# Nanobody variants against a YdeI/OmpD-associated family protein

The target is a bacterial bacteriocin-protection protein of the YdeI/OmpD-associated family.

Target sequence: MIATDKFEKIEIESSEDLRNWLTQNYLNTNSFWLITFKKSELKYVSRWDVLDELLCFGWIDGIRRKLDDKRTMQLISRRKVEHWAKSYKERVEKLIDEDKMHESGLKSIADSKLNGMWNFMDDVDNLIIPKDLKMALMQKTEAFDFFNTINDSSKRFVLRWLKIAKTEKTRQKRINQLVELSAKGEKLKGS

Starting nanobody, with both chains numbered sequentially: QVQLQESGGGLVQPGGSLRLSCIASGRTLSDYGVGWFRQVPGKERTFVSGIFWDDGNTYYVNSVKGRFTISRDRAKNTVYLQMNSLKPEDTAVYYCAAISLLEFDRYWGQGTQVTVSS

Structure prediction before any mutation:
């Protein structure tokens, strides 16, 4: 668990406050606790507005914690080498269309396209069933039938879970687990 | 829709050979995995062998490895199962199945009986 006093704290009362801070600080390599007011407060800043400003500058949101009865804090930092969620890609596309992107955010996208992280999850997002999973399901008709019945969100959860396996051994273990659960008519936990 | 027709079953002595054919119609198989399953009365269908149409990669259950060979003829839209060194435990109704790679649909043939008995 990250200690709350390990990182500097910045407090904002509007998304414009965050944009102003990022304009002066977007190159900083440290992480910061971003303090914002909760929805019940006049000075409320939504987490989506925060995310959009972060994306404009090539920054990313992290863990959130309660600060007190009126305020929350969220760790923010420059985006590292990491894959892009489909929703984040859609948000930056809107921000580009609205001409809100800072040059550092555009560079972050360009860097992600060059290092392969922009498209890393495209197959998962498009529900492309990899051949090893398809083969495993094909061998067990009841598992195949059940997997075909679960919704797209549950399928995507499984595909992501398989994609992030760091070793082929772990990947095969996860495929076997999925097939066993599917043969029993059970979804992967959390899907 | 894909329509599948099996043929080539019959009665054979232990150690003998049969070649099953599965002719597909209605659509090309370019986006399909095609497999053979078998069923003994009172039991569920079980996987025997499969081939992916696009790259020709093949798969076998352990009990048939080295004895059965799956292949495809792209021009005839046909999948074959060459069954050698047949044993009485290979006796079953054999079904061809096509599984869509794009739509996650599955189609079955009507089956062909294989009987291995002296």
């Amino acid at each position: 668990m990250i200690a709350t006093d390990k990182f500097e704290k910045i407090e904002i009362e509007s998304s414009e406050d965050l944009r102003n801070w990022l304009t002066q600080n977007y190159l900083n390599t440290n992480s910061f606790w971003l303090i914002t007011f909760k929805k019940s407060e006049l000075k409320y800043v939504s987490r989506w507005d925060v995310l959009d400003e972060l994306l404009c500058f090539g920054w990313i949101d992290g863990i959130r914690r309660k600060l007190d009865d009126k305020r929350t804090m969220q760790l923010i930092s420059r985006r590292k080498v990491e894959h892009w969620a489909k929703s984040y890609k859609e948000r930056v596309e809107k921000l580009i269309d609205e001409d809100k992107m800072h040059e550092s955010g555009l560079k972050s996208i360009a860097d992600s396209k060059l290092n392969g992280m922009w498209n890393f999850m495209d197959d998962v997002d498009n529900l492309i069933i990899p051949k090893d999973l398809k083969m495993a399901l094909m061998q067990k008709t009841e598992a195949f039938d059940f997997f075909n019945t679960i919704n797209d969100s549950s399928k995507r959860f499984v595909l992501r879970w398989l994609k992030i396996a760091k070793t082929e051994k772990t990947r095969q273990k996860r495929i076997n687990q999925l097939v066993e659960l599917s043969a029993k008519g059970e979804k992967l936990k959390g899907s | 829709q894909v329509q599948l027709q099996e043929s080539g079953g019959g009665l054979v002595q232990p150690g003998g050979s049969l070649r099953l054919s599965c002719i597909a119609s209605g659509r090309t198989l370019s986006d399909y995995g095609v497999g053979w399953f078998r069923q003994v009365p009172g039991k569920e269908r079980t996987f025997v062998s499969g081939i992916f149409w696009d790259d020709g990669n093949t798969y076998y259950v352990n009990s048939v490895k080295g004895r059965f060979t799956i292949s495809r003829d792209r021009a005839k839209n046909t999948v074959y199962l060459q069954m050698n060194s047949l044993k009485p435990e290979d006796t079953a109704v054999y079904y061809c199945a096509a599984i869509s790679l794009l739509e996650f649909d599955r189609y079955w043939g009507q089956g062909t009986q294989v009987t291995v008995s002296s």

All structures and binding effects described here are inferred by computation; none has been observed in an experiment.

## 1. Phenylalanine 52 to aspartate, aspartate 54 to serine, phenylalanine 104 to tyrosine

The starting nanobody is the first template, and this variant makes three edits to it: phenylalanine 52 to aspartate and aspartate 54 to serine in CDR2, and phenylalanine 104 to tyrosine in CDR3. Together they are predicted to be harmless, with binding about level with the template, which stays as it is.

In the template, the binder's Phe52 rests on the target's Lys131 and Met135, and Asp54 forms a salt bridge with the same lysine. Asp52 keeps only the Lys131 contact, while Ser54 replaces the salt bridge with a hydrogen bond. Phe104 touches the target's Ile129, Phe144, Phe147 and Asn148; Tyr104 touches Asn148 and Lys155 instead. A possible reason for the balance is that Asp52 brings a negative charge to Lys131 as position 54 gives one up.

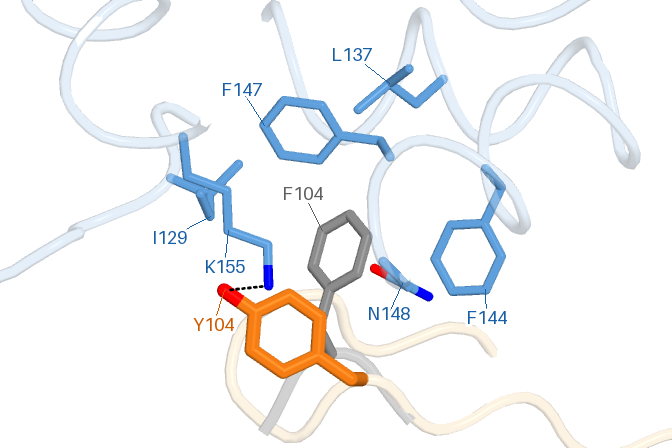
Phenylalanine 104 to tyrosine, with target residues Ile129, Leu137, Phe144, Phe147, Asn148 and Lys155; the old side chain is gray, the new one orange and the target's residues blue. Here and below, any dashes link polar atoms that lie close in one sampled model; the discussion ignores those that don't recur across predictions.

## 2. Aspartate 54 to glutamate

This variant carries one CDR2 edit, aspartate 54 to glutamate. It is predicted to diminish binding, so the template is kept.

Asp54 of the binder pairs with the target's Lys131 in a salt bridge. Glutamate has the same charge on a longer side chain, yet the model cannot settle on a position for it, and the salt bridge can no longer be counted on. Since the charge is unchanged, the extra length is the likelier problem: the shorter acid seems to suit the space beside this lysine better.

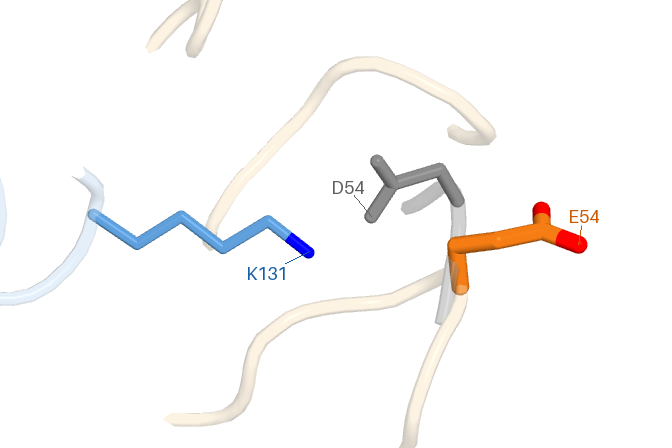
Aspartate 54 to glutamate, with target residue Lys131.

## 3. Leucine 101 to arginine

Here leucine 101, in CDR3, is edited to arginine. The change is predicted to destabilize the complex, and the template does not move.

Leu101 of the binder lies against the target's Lys134 and also reaches it through a hydrogen bond from its own backbone. Arg101 has no reliably modelled placement, so neither contact can be assumed to survive. The probable reason is charge: arginine puts a second positive group beside a lysine, where leucine was neutral.

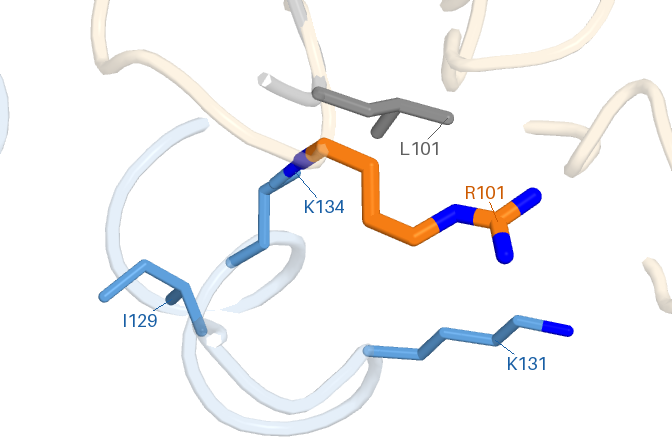
Leucine 101 to arginine, with target residues Ile129, Lys131 and Lys134.

## 4. Leucine 101 to lysine

The same CDR3 position is edited again, leucine 101 to lysine, on the same template. This too is predicted to be harmful, and it is not carried forward.

The starting contacts are those just described: the binder's Leu101 against the target's Lys134, plus the backbone hydrogen bond. Lys101, like Arg101, is left without a dependable position. Two different positively charged side chains now give the same direction of effect, which fits the inference that like charges repel here.

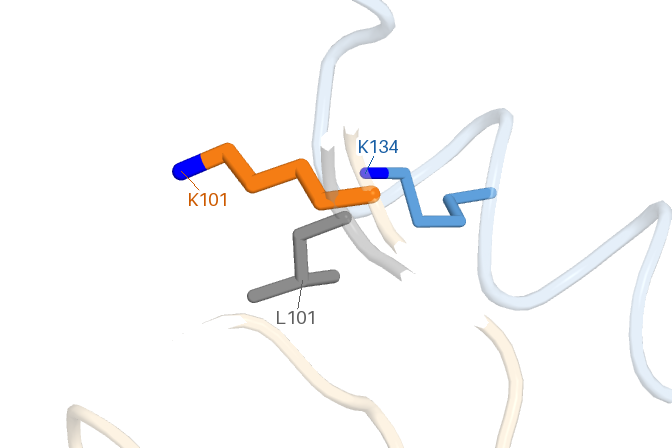
Leucine 101 to lysine, laid onto the template's pose, with target residue Lys134.

## 5. Glycine 35 to serine, isoleucine 99 to tyrosine, arginine 106 to asparagine

Three edits come together: glycine 35 to serine in CDR1, with isoleucine 99 to tyrosine and arginine 106 to asparagine in CDR3. As a set they are predicted to diminish binding, and the template remains in place.

Gly35 of the binder is only marginally near the target's Met138. Ile99 sits on Met138 and Phe144, a greasy patch of the target. Arg106 does more, lying along Thr141 and Phe144 and forming a salt bridge with Asp145. None of the three new side chains is placed with confidence. Asparagine has no charge to offer Asp145, so losing that salt bridge may contribute, but the three effects cannot be separated.

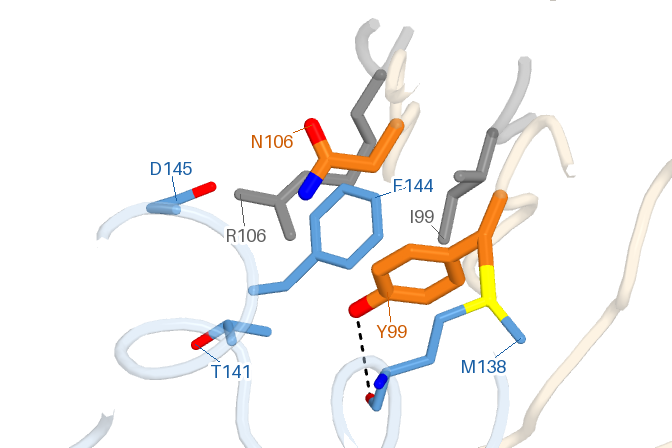
Isoleucine 99 to tyrosine and arginine 106 to asparagine, with target residues Met138, Thr141, Phe144 and Asp145.

## 6. Tryptophan 53 to tyrosine

This variant makes a single CDR2 edit, tryptophan 53 to tyrosine. It is predicted to be helpful and becomes the new template.

Neither Trp53 nor Tyr53 of the binder has a lasting contact with the target. The one recorded gain is elsewhere, where the binder's Phe104 now also touches the target's Lys134. The contacts therefore do not really explain the improvement. Any benefit from the smaller aromatic residue would have to be indirect, and how it arises is unclear.

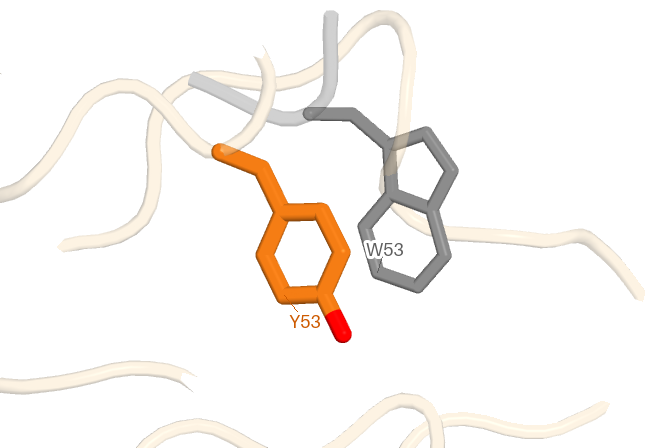
Tryptophan 53 to tyrosine; no target residue is close enough to be drawn.

## 7. Serine 100 to leucine, leucine 102 to isoleucine, phenylalanine 104 to isoleucine

Three CDR3 edits are made to the new template: serine 100 to leucine, leucine 102 to isoleucine and phenylalanine 104 to isoleucine. The combination is predicted to be strongly harmful and is set aside.

Ser100 of the binder gives a backbone hydrogen bond to the target's Lys134, and Leu102 comes just within reach of the same lysine. Phe104 is the larger contributor, covering Lys134, Leu137, Phe144, Phe147 and Asn148. After the edits, all three positions lack a trustworthy pose. Isoleucine is greasy but smaller than phenylalanine and has no ring, which may leave the target's pocket poorly filled, although the shared loss cannot be assigned to one edit.

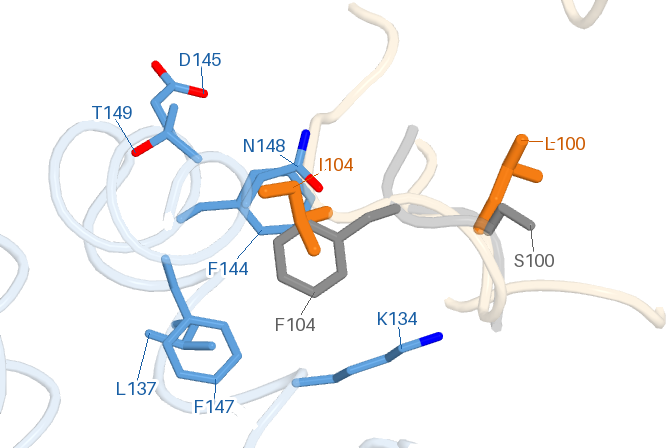
Phenylalanine 104 to isoleucine and serine 100 to leucine, laid onto the template's pose, with target residues Lys134, Leu137, Phe144, Asp145, Phe147, Asn148 and Thr149.

## 8. Phenylalanine 104 to aspartate

Phenylalanine 104 is now edited alone, to aspartate. This is predicted to destabilize the complex severely, and the template is unchanged.

The binder's Phe104 lies among the target's Lys134, Leu137, Phe144, Phe147 and Asn148. Asp104 cannot be placed there with any certainty. The likely reason is polarity: a small charged group is a poor partner for Leu137, Phe144 and Phe147, and having Lys134 nearby does not appear to make up for it.

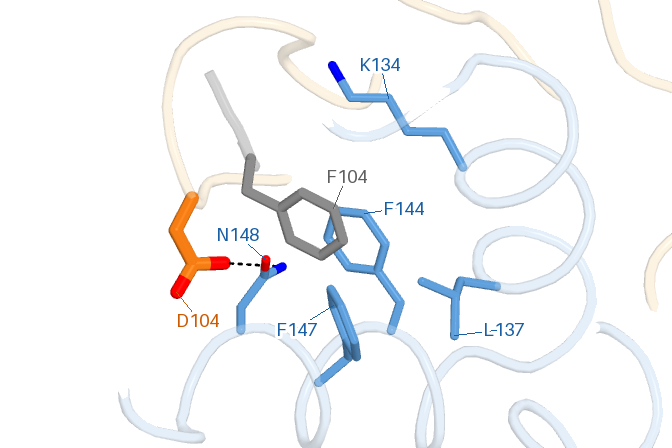
Phenylalanine 104 to aspartate, with target residues Lys134, Leu137, Phe144, Phe147 and Asn148.

## 9. Glycine 33 to methionine, isoleucine 99 to threonine, serine 100 to histidine

This variant combines glycine 33 to methionine in CDR1 with isoleucine 99 to threonine and serine 100 to histidine in CDR3. Binding is predicted to weaken, so none of the three is carried forward.

In the template, the binder's Gly33 is at the edge of contact with the target's Met138, Ile99 sits on Met138 and Phe144, and Ser100 makes its backbone hydrogen bond to Lys134. The model is unsure of all three replacements. Threonine is smaller and more polar than isoleucine, so it may cover the target's Met138 and Phe144 less well, but the other two edits could matter as much.

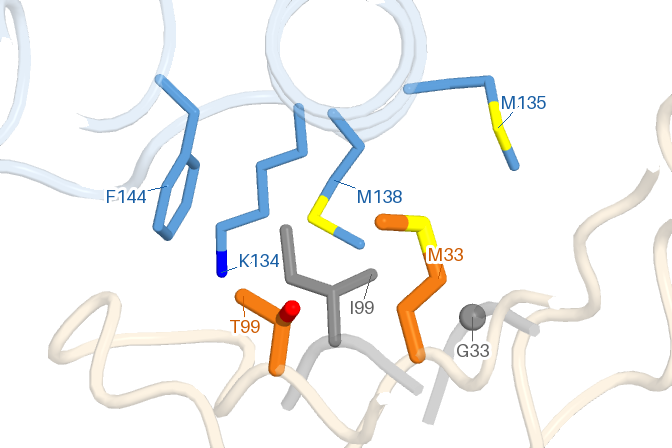
Isoleucine 99 to threonine and glycine 33 to methionine, with target residues Lys134, Met135, Met138 and Phe144.

## 10. Phenylalanine 104 to glycine

Phenylalanine 104 is edited alone once more, this time to glycine. A large loss of binding is predicted, and the template stands.

Glycine removes the side chain that the binder had set against the target's Lys134, Leu137, Phe144, Phe147 and Asn148, and the loop position itself is no longer modelled reliably. Here the simplest inference is size: nothing is left to fill the space that the phenylalanine ring occupied.

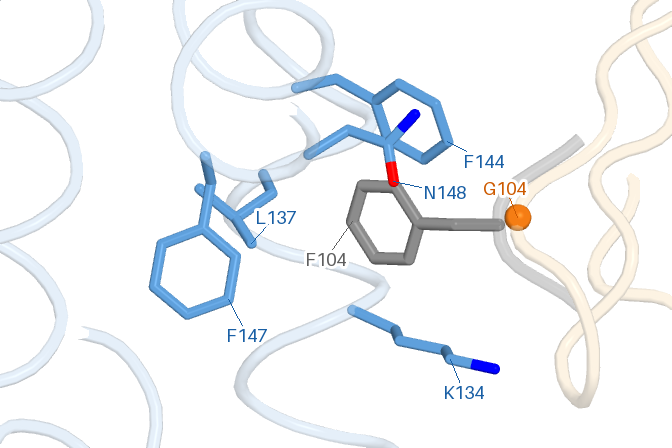
Phenylalanine 104 to glycine, laid onto the template's pose, with target residues Lys134, Leu137, Phe144, Phe147 and Asn148.

## 11. Tyrosine 59 to arginine

The edit is tyrosine 59 to arginine, at the end of CDR2. It is predicted to be very harmful, and the template is retained.

Tyr59 of the binder rests on the target's Met135. Arg59 is not positioned with confidence, so that contact is in doubt. Exchanging an aromatic ring for a charged, flexible chain probably suits a greasy methionine less well, though one lost contact seems a thin explanation for so large a predicted drop.

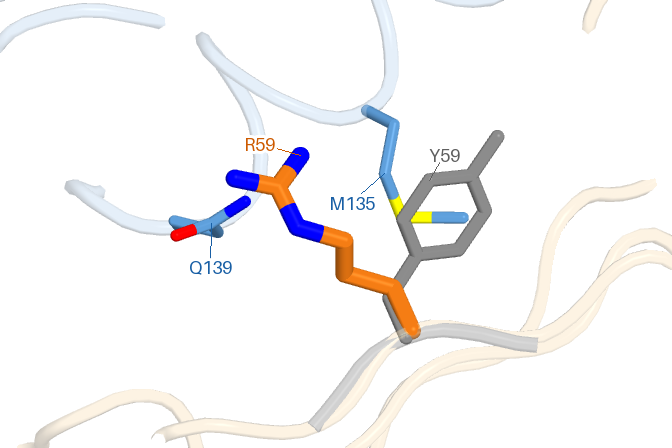
Tyrosine 59 to arginine, with target residues Met135 and Gln139.

## 12. Glycine 33 to isoleucine

A single CDR1 edit takes glycine 33 to isoleucine. It is predicted to boost binding, and the variant becomes the template.

Gly33 of the binder has no side chain and hardly meets the target's Met138. Ile33 lies firmly against both Met138 and Lys134. The gain plausibly comes from size and greasiness, with isoleucine covering target surface that glycine left bare.

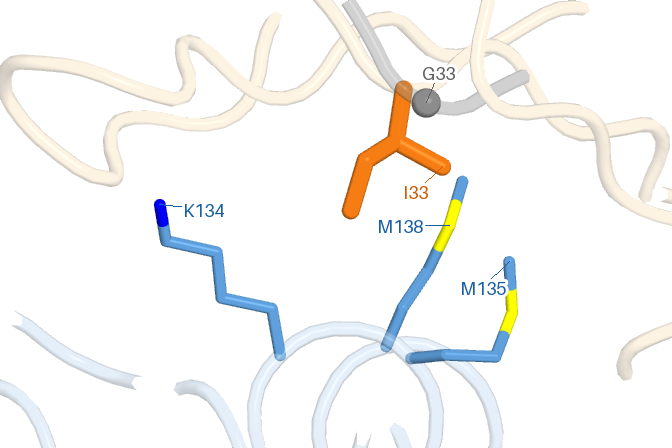
Glycine 33 to isoleucine, with target residues Lys134, Met135 and Met138.

## 13. Isoleucine 99 to glutamate, leucine 101 to glutamate, phenylalanine 104 to tryptophan

Three CDR3 edits arrive together: isoleucine 99 to glutamate, leucine 101 to glutamate and phenylalanine 104 to tryptophan. They are predicted to stabilize the complex, and the template now includes all three.

Glu99 of the binder keeps the contacts Ile99 had with the target's Met138 and Phe144. Leu101 had a backbone hydrogen bond to Lys134; Glu101 instead lies against Ile129, Lys134 and Phe144. Trp104 retains Ile129, Leu137 and Phe144 and adds Phe147 and Lys155, while Asn148, formerly a backbone hydrogen-bond partner, is now met by packing. Elsewhere, the binder's Phe37, Phe47 and Phe52 gain contacts with the target's Thr141, Met138 and Lys134 respectively. Negative charge near Lys134 and a larger aromatic at 104 are both plausible sources of the gain, but their shares are unknown.

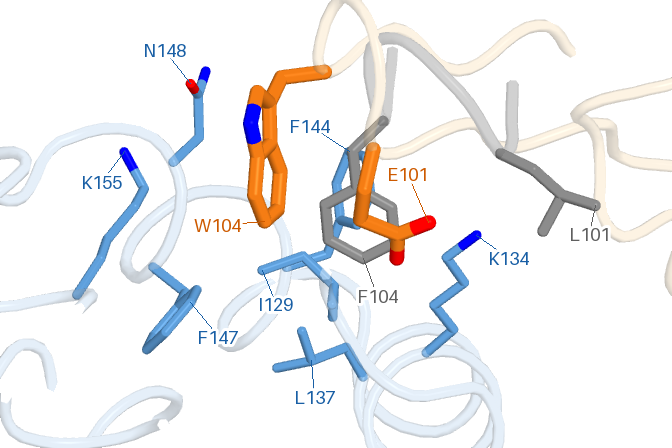
Phenylalanine 104 to tryptophan and leucine 101 to glutamate, with target residues Ile129, Lys134, Leu137, Phe144, Phe147, Asn148 and Lys155.

## 14. Valine 34 to isoleucine, glutamate 99 to aspartate, tryptophan 104 to phenylalanine

The edits are valine 34 to isoleucine in CDR1, plus glutamate 99 to aspartate and tryptophan 104 to phenylalanine in CDR3. Jointly they are predicted to diminish binding, and the template is left alone.

Position 34 of the binder stays on the fringe of the target's Met138, and Asp99 holds the same Met138 and Phe144 contacts as Glu99. Phe104 gains a backbone hydrogen bond to Asn148 but loses Lys155. The binder's Arg106 picks up side-chain hydrogen bonds to Thr141 and the backbone of Met138, while Ile33, Phe37 and Phe52 each lose a contact. The smaller ring at 104 may cover less of the target, though the edits are not separated.

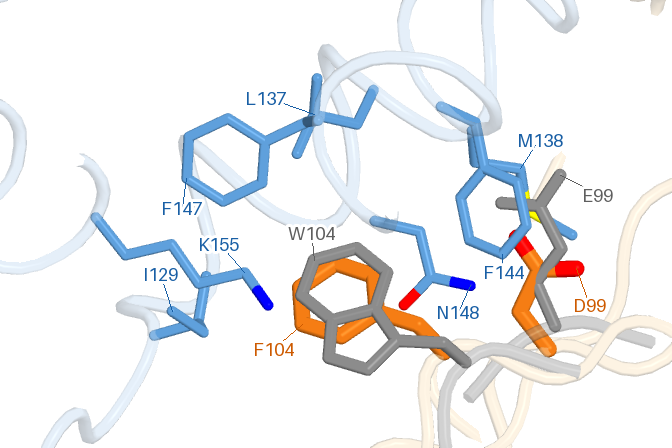
Tryptophan 104 to phenylalanine and glutamate 99 to aspartate, with target residues Ile129, Leu137, Met138, Phe144, Phe147, Asn148 and Lys155.

## 15. Tyrosine 59 to leucine, glutamate 99 to aspartate, serine 100 to glycine

This variant joins tyrosine 59 to leucine in CDR2 with glutamate 99 to aspartate and serine 100 to glycine in CDR3. The set is predicted to be severely harmful, and the template does not change.

Leu59 of the binder still touches the target's Met135 and Gln139, as Tyr59 did, and Asp99 still meets Met138 and Phe144. Gly100 loses a marginal approach to Phe144. The binder's Phe37, Phe47 and Phe52 each drop a contact, whereas Trp104 and Arg106 gain hydrogen bonds. Losing the aromatic ring at 59 may matter, but these mixed changes do not account for the size of the fall.

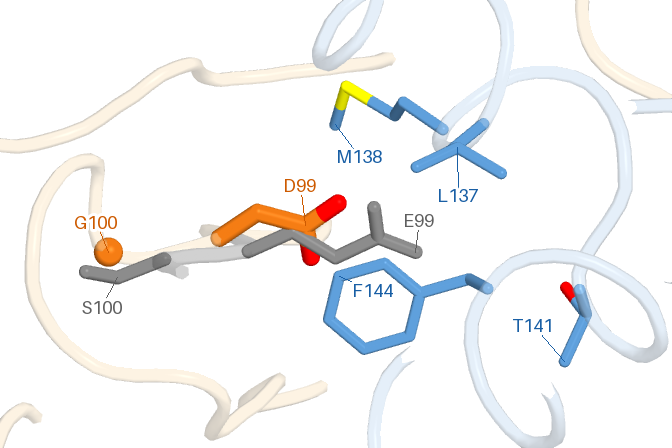
Glutamate 99 to aspartate and serine 100 to glycine, with target residues Leu137, Met138, Thr141 and Phe144.

## 16. Phenylalanine 52 to leucine, glutamate 101 to arginine, tryptophan 104 to tyrosine

The edits here are phenylalanine 52 to leucine in CDR2, with glutamate 101 to arginine and tryptophan 104 to tyrosine in CDR3. Together they are predicted to be harmful, and the template is kept.

Leu52 of the binder holds only the target's Met135, losing Lys131 and Lys134. Arg101 leaves Ile129, Lys134 and Phe144 for Ile128. Tyr104 keeps Ile129 and Lys155 and hydrogen-bonds to the backbone of Leu127, but gives up Leu137, Phe144, Phe147 and Asn148. Glu99 gains a salt bridge with Lys134, yet Arg106 loses its own with Asp145. Reversing the charge at 101 beside Lys134 is one likely cost among several.

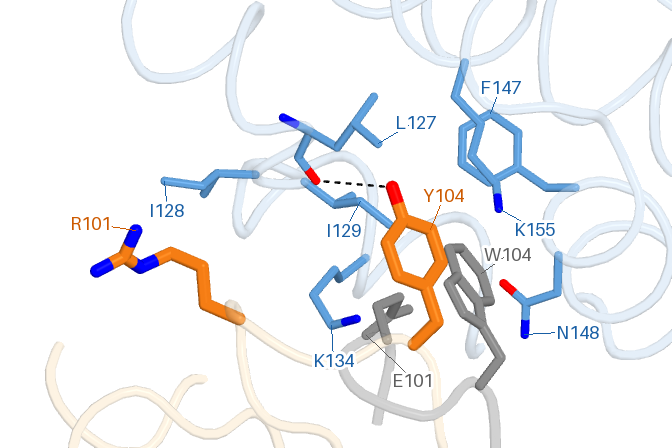
Tryptophan 104 to tyrosine and glutamate 101 to arginine, with target residues Leu127, Ile128, Ile129, Lys134, Phe147, Asn148 and Lys155.

## Final design

The best design overall is the template from variant 13. It differs from the starting nanobody by glycine 33 to isoleucine, tryptophan 53 to tyrosine, isoleucine 99 to glutamate, leucine 101 to glutamate and phenylalanine 104 to tryptophan. Its binding is predicted to be far better than the start's, with moderate confidence in the modelled interface.

Final nanobody: QVQLQESGGGLVQPGGSLRLSCIASGRTLSDYIVGWFRQVPGKERTFVSGIFYDDGNTYYVNSVKGRFTISRDRAKNTVYLQMNSLKPEDTAVYYCAAESELEWDRYWGQGTQVTVSS

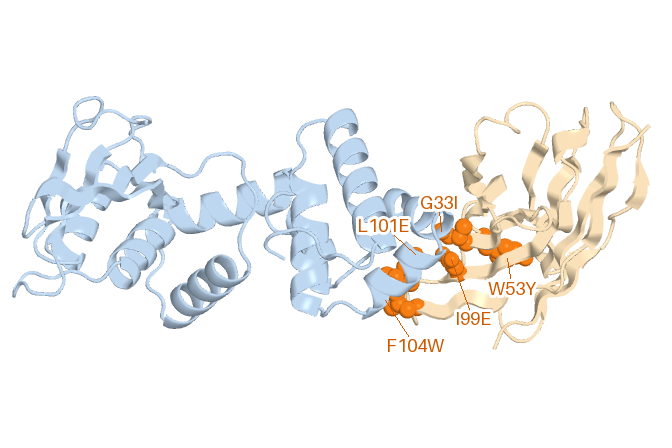
The whole final complex, with the target in pale blue, the binder in pale orange and the side chains that differ from the start as orange spheres.

## What this target wants from a binder

The predictions favor a large aromatic at binder position 104, set among the target's Ile129, Leu137, Phe144 and Phe147. Aspartate and glycine each fail badly there alone, and isoleucine fails in company. Tryptophan appears in the best design, but its edge over phenylalanine or tyrosine was only tested alongside other edits.

Near the target's Lys134, position 101 should avoid positive charge: arginine and lysine each do harm alone. Glutamate looks suitable, though it was only tried in combination. At 99, glutamate belongs to the best set; tyrosine, threonine and aspartate appear only in weaker ones, so the preference is tentative.

Isoleucine at 33 is favored on its own evidence, as is tyrosine at 53, although the contacts do not explain the latter. Tyrosine 59 is best kept, since arginine is very harmful there and leucine appears in a poor combination. Aspartate 54 suits Lys131 better than glutamate does, while serine is tolerated in one mixed variant. Keeping Asp55 and Arg106 for their salt bridges with the target's Lys131 and Asp145 is reasonable, but Asp55 was never varied and Arg106 never edited alone.